Side-chain replacements in a minibinder against a bacterial PhoU domain-containing protein

The target is a bacterial PhoU domain-containing protein: MVCPSPLGSAGLYFVGFLFNTITLNFTNEVRIMFKRFIQIWKKKDLASQTLEKSLMTLEMDYQMYKESVRCLRRCNDSELRIDIYKTDKQINKSERDIRKQVLTHLLMFDKAEIPAGLALASIVIDIERIGDYTKNIADLARLHPARLNGGKHENDLQNIEKQIDEFFRLTLEAFPKSDIELARQVVKGYRNISKKCALISISLIKGEGEFNVSDAVTLGLYLRFLKRVAAHLFNICTSIVNPFHRIGFSEKKNEV

The starting binder is: MSRKERIKAKFAEWVDLYEELVELQDKIDDGEDDTPASRRKAERLEDKLDEIAEEIAEIADESQ

All structures and binding outcomes here are computed rather than measured.

The first step is F11Y in the binder's first helix, where the phenylalanine lies against target R99, V102, L103, L106, L118 and A121. With F11Y, the binder is expected to bind far more tightly, and it becomes the running best. The pose shifts, and the tyrosine keeps those neighbours while adding a hydrogen bond to the target's R99 backbone. Its hydroxyl probably anchors a ring already suited to this largely hydrophobic patch.

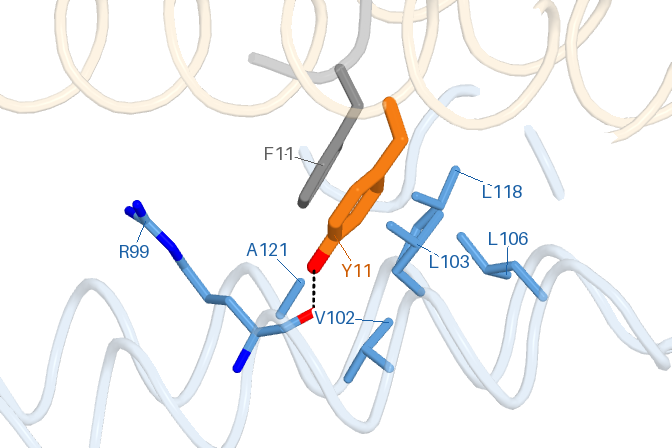
F11Y beside target R99, L103 and L118, with the old side chain gray, the new one orange and target residues blue. Each close-up shows one of several predicted models, with close polar atoms joined by dashes; the text goes by what most predictions agree on, which may be fewer bonds.

Next come W14Y, V15I and A53M. Binder W14 touches target L118 and S122, V15 touches target R99, and A53, in the second helix, grazes target I114 and L118. So edited, the binder is predicted to bind far less strongly. No reliable pose emerges, and the loss cannot be assigned to any one replacement.

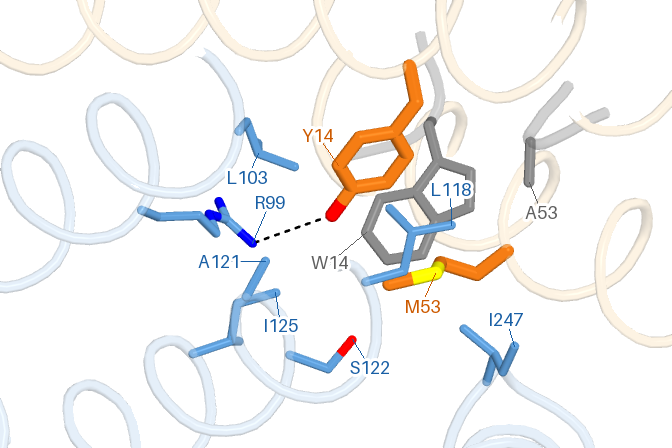
W14Y and A53M with target L118, A121 and S122.

E51M replaces a second-helix glutamate that has no lasting contact with the target. With it, the predicted affinity falls steeply. The binder can no longer be placed with confidence, and the contacts do not explain why.

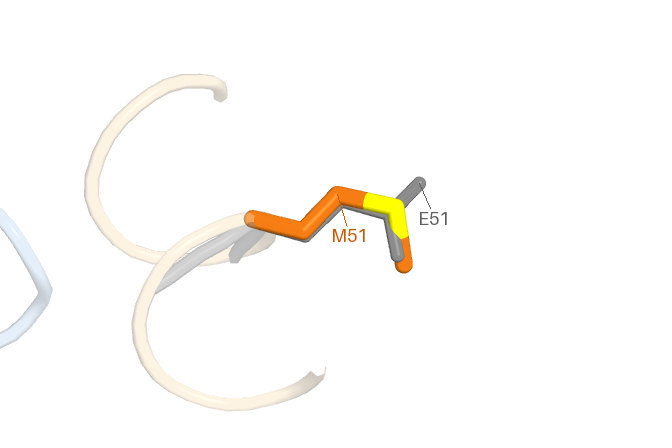
E51M, overlaid on the earlier pose.

W14Y returns with V22L, D26E and D50F. Binder W14 lies on target L118 and S122, V22 touches target R129, and D50 has no steady partner. Binder D26 pairs with target R129, hydrogen-bonds to Y133 and H232, and touches R228. The prediction: about the same binding, so the running best stands. In a shifted pose, Y14 hydrogen-bonds to target S122 and the L118 backbone, L22 adds target H232, and F50 finds target F17. The gains may be offset by losses, including the bonds from binder position 26 to target H232 and from binder Y18 to target R246.

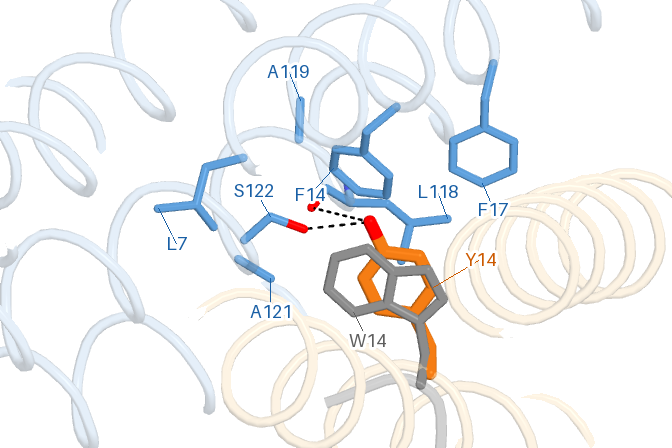
W14Y with target F14, L118 and S122.

E19R, E46R and A53M follow. Binder E19 touches target I125 and pairs with R99, but sits near the like-charged E95. Binder E46 only brushes target P4, as A53 does target I114 and L118. Modelled binding moves upward, and all three replacements are carried forward. The pose shifts, R19 pairs with target E95 while sitting near the like-charged R99, M53 rests on target P115 and L118, and R46 has no steady partner. The exchanged salt bridge or the methionine's longer hydrophobic reach could account for the gain.

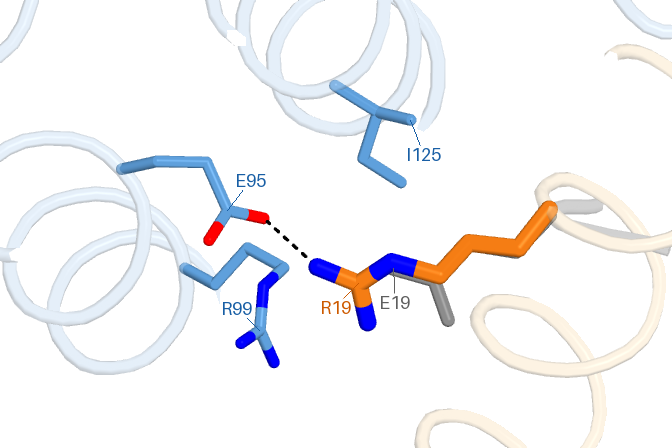
E19R with target E95, R99 and I125.

The next step combines D26A, D30S, R39H and A57V. Binder D26 bonds to target R129, Y133 and H232, and D30 forms salt bridges with target R224 and R228. Binder A57 touches target K111 and I114, while R39 has no regular contact. The variant is predicted to underperform the running best by a wide margin, and its placement is uncertain. Removing acids from an arginine-rich surface is a plausible cause.

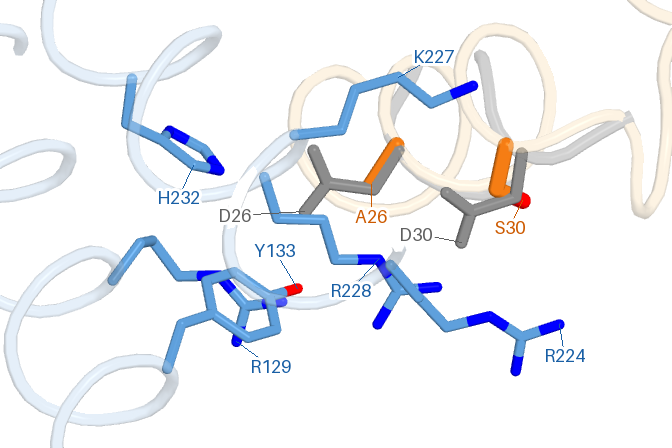
D26A and D30S, overlaid on the earlier pose, with target R129, R224 and R228.

K41H alters a second-helix lysine with no steady target partner. The binder is expected to bind much less tightly. The histidine finds no partner either, but the pose shifts and binder D30 loses its packing against target R224. Any effect seems indirect.

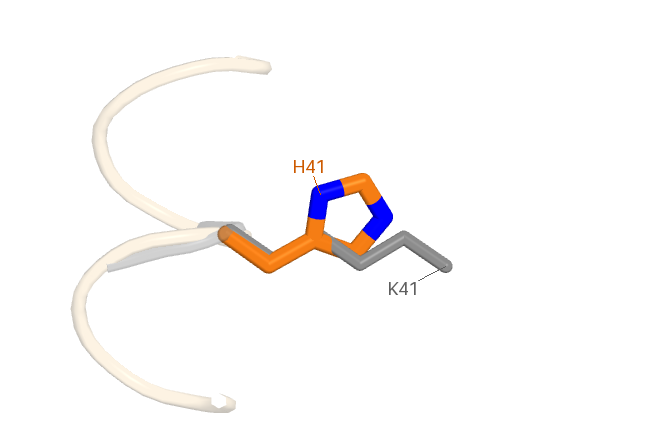
K41H, with the old binder overlaid on the new pose.

K8A, V15I, R46E and M53Q come together. Binder K8 lies against target L103, V15 against target R99, and M53 against target P115 and L118, while R46 is unengaged. With these replacements, the model says, the binder will bind far less strongly. There is no dependable pose to inspect, though lost hydrophobic contact at binder positions 8 and 53 may contribute.

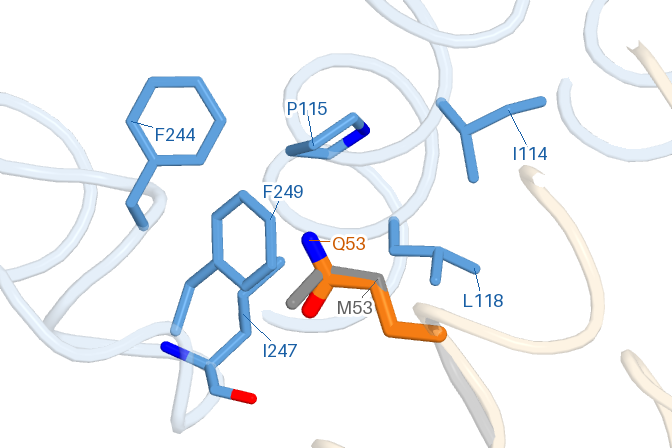
M53Q, overlaid on the earlier pose, with target P115 and L118.

D30S is now tried alone, at the aspartate that pairs with target R224 and R228. The computed affinity falls sharply, and the pose becomes uncertain. Serine is shorter and uncharged, which suggests that these salt bridges help secure this end of the first helix.

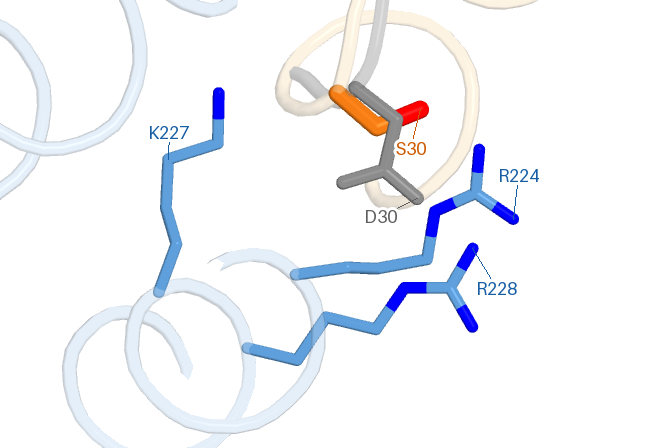
D30S, overlaid on the earlier pose, with target R224, K227 and R228.

W14Y and D50F are then combined with K48R and I56M. Binder W14 touches target L118 and S122, I56 touches target I114 and L118, and neither K48 nor D50 has a steady partner. The prediction: a better binder, which becomes the running best. Y14 again hydrogen-bonds to target S122 and the L118 backbone, and now binder Y14, F50 and M53 gather around target F244. M56 keeps the isoleucine's neighbours, R48 stays free, and binder D61 takes over from E58 in pairing with target K111. The hydrophobic cluster is a likely contributor, though no replacement is isolated.

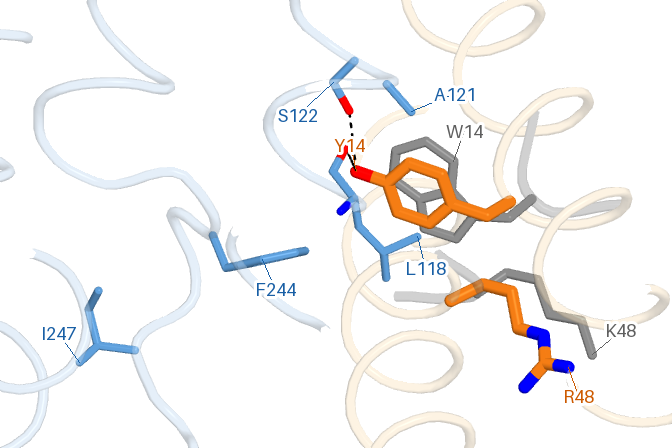
W14Y and K48R with target L118, S122 and F244.

Y11W, D30T and A60D change the tyrosine bonded to the target's R99 backbone, the aspartate paired with target R224 and R228, and an alanine against target F109, K111 and I114. Per the model, binding moves far downward, with no trustworthy pose. Each could hurt: tryptophan is bulkier and lacks the hydroxyl, threonine lacks the charge, and aspartate brings charge beside hydrophobic groups.

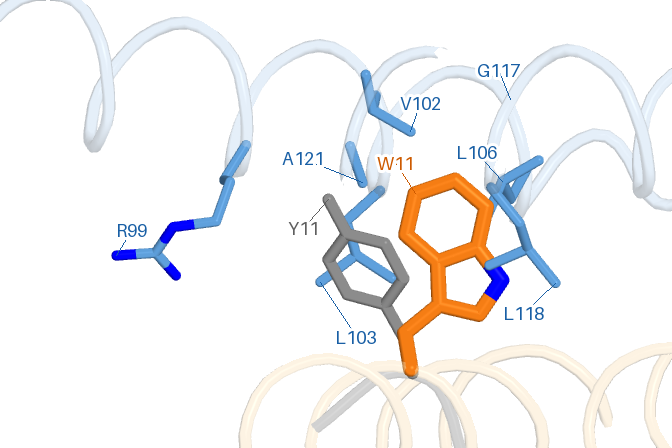
Y11W, overlaid on the earlier pose, with target R99, L103 and L106.

F50L, M53D, M56I and A60I all fall in the second helix, where the old residues together cover target F109, K111, I114, P115, L118 and F244. This variant's computed binding falls well short of the running best. It docks differently, with L50 on target S122 and I125, D53 paired with target R246, and I60 on target F249. A charge within the binder's hydrophobic face may disfavor the earlier arrangement.

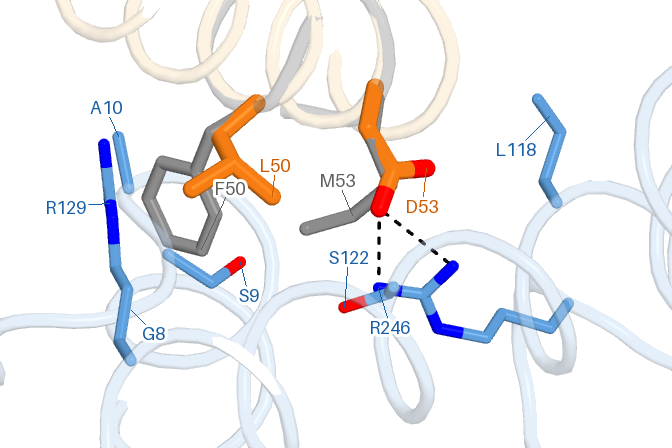
M53D and F50L with target S122 and R246, the old binder overlaid on the new pose.

Next are K8R, R19I, E32D and R46K. Binder K8 touches target L103 and L107, and R19 pairs with target E95. The binder's loop residue E32 grazes target R228, and R46 grazes target H245. The binder is expected to bind far less tightly. It adopts another pose, with R8 near the like-charged target K111, I19 on target L103, and K46 paired with target E128. Losing the salt bridge at binder position 19 may matter, but the rearrangement obscures the cause.

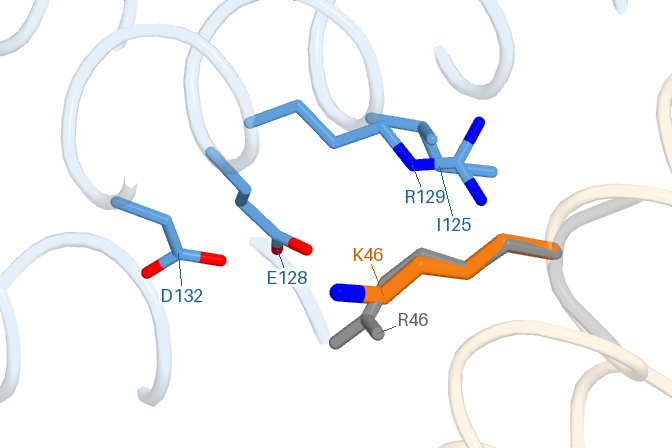
R46K with target I125, E128 and R129, the old binder overlaid on the new pose.

K4H replaces a first-helix lysine resting on target L107. The edited binder is predicted to bind about as strongly, and the change is not kept. Histidine touches the same leucine, so this contact probably does not need the lysine's charge.

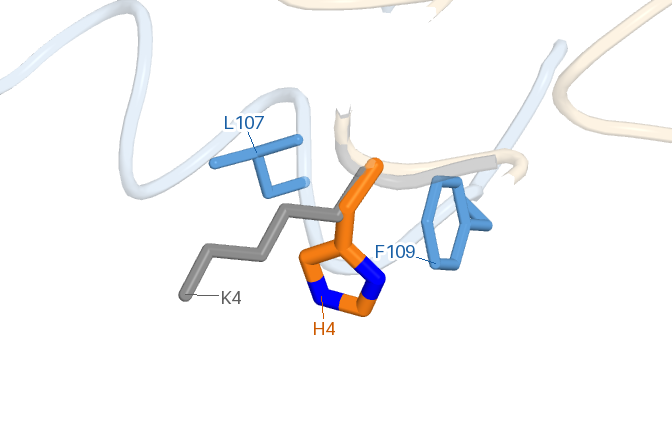
K4H with target L107 and F109.

R19F, F50L and M53F alter the arginine paired with target E95 and two residues lying on target F244. Predicted affinity drops a long way. F19 retains target I125 but cannot form a salt bridge, L50 trades target F244 for R246, and F53 keeps the methionine's neighbours and adds target I114. The lost charge pair and the disturbed cluster are both candidate causes.

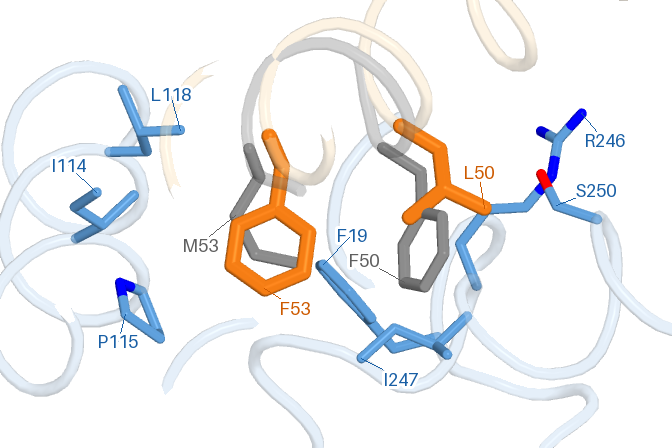
M53F and F50L with target I114, P115, L118 and R246.

R3F and K4Y are tried with D30S. Binder R3 touches target F109, K4 touches target L107, and D30 pairs with target R224 and R228. The computed result: a worse binder. Both new rings lie on target L107, while S30 scarcely reaches the arginines. Binder E32 picks up a salt bridge to target R228, which may help explain why the loss is milder than with D30S alone.

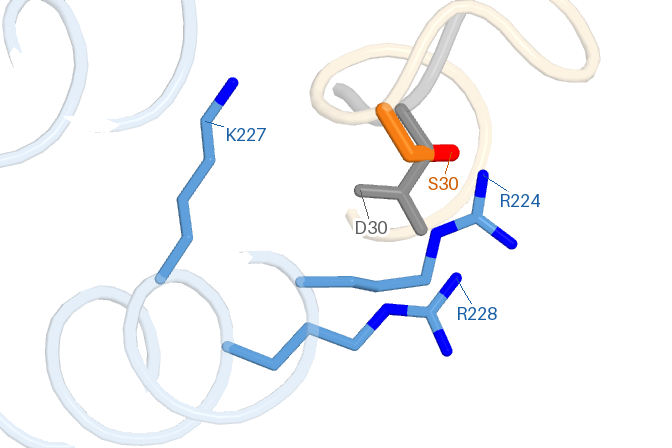
D30S with target R224, K227 and R228.

D26S, E32W and D47E follow. Binder D26 bonds to target R129, Y133 and H232, E32 brushes target R228, and D47 has no steady contact. Modelled binding moves neither clearly up nor down, and the running best stays. S26 keeps only its packing against target R228, and W32 grazes target R224. Binder E23 now pairs with target R129, perhaps standing in for the missing aspartate.

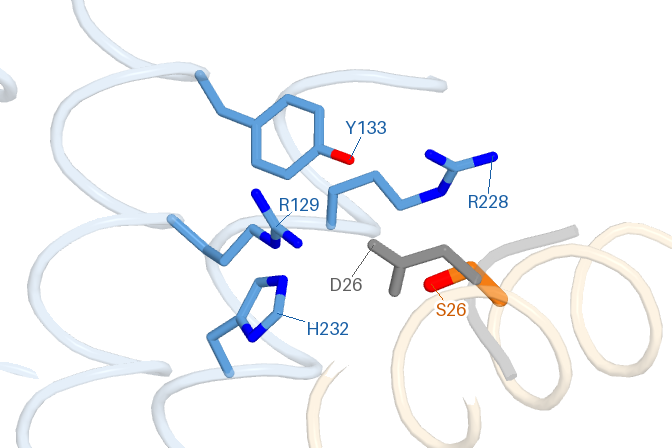
D26S with target R129, Y133, R228 and H232.

Y18R is combined with D30S and E54M. Binder Y18 lies on target S122 and I125 and hydrogen-bonds to target D126. Binder D30 pairs with target R224 and R228, and E54 is unengaged. The variant is predicted to underperform the running best. R18 forms a salt bridge with target D126, but S30 hardly meets the arginines and binder V22 loses target H232. Since D30S is harmful alone, this step says little about Y18R.

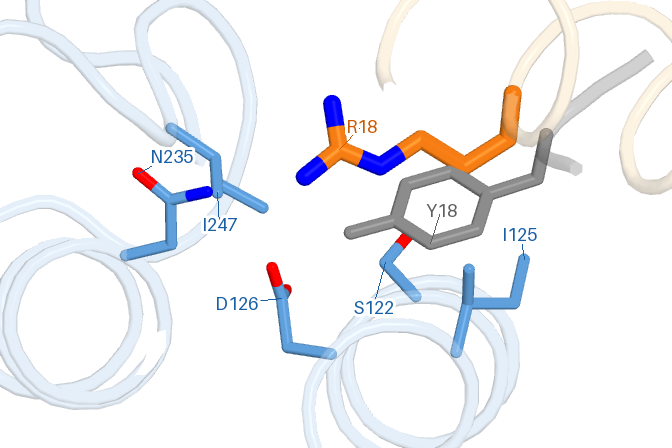
Y18R with target S122, I125 and D126.

The best design overall carries F11Y, W14Y, E19R, E46R, K48R, D50F, A53M and I56M. It has a confidently modelled interface and is predicted to bind far better than the start.

Its sequence is: MSRKERIKAKYAEYVDLYRELVELQDKIDDGEDDTPASRRKAERLRDRLFEIMEEMAEIADESQ

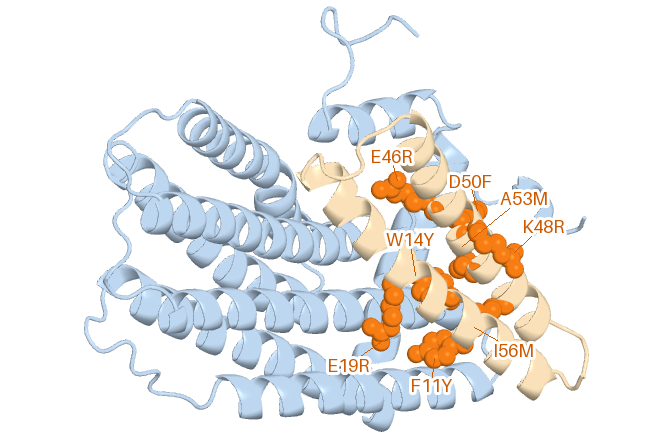
The final complex, with the target pale blue, the binder pale orange and side chains that differ from the start as orange spheres.

Against this target, the predictions favor a first helix whose aromatic residues both pack and hydrogen-bond. Tyrosine at binder position 11, reaching the target's R99 backbone, has the clearest support. Binder Y14 and Y18 play similar roles at target S122 and D126, though neither is tested alone. Aspartate is favored at binder position 30, opposite target R224 and R228, since every variant lacking it fares worse. Arginine at binder position 19 appears to suit target E95, while positions 4 and 26 tolerate some change.

On the second helix, the predictions favor hydrophobic side chains, with binder F50, M53 and M56 covering target I114, P115, L118 and F244, and a small alanine at position 60, although this evidence comes from combined replacements. They argue against putting polar or charged residues at binder positions 53 and 60, or removing the acid at 30. They also counsel care away from the interface, where E51M and K41H each greatly weaken predicted binding.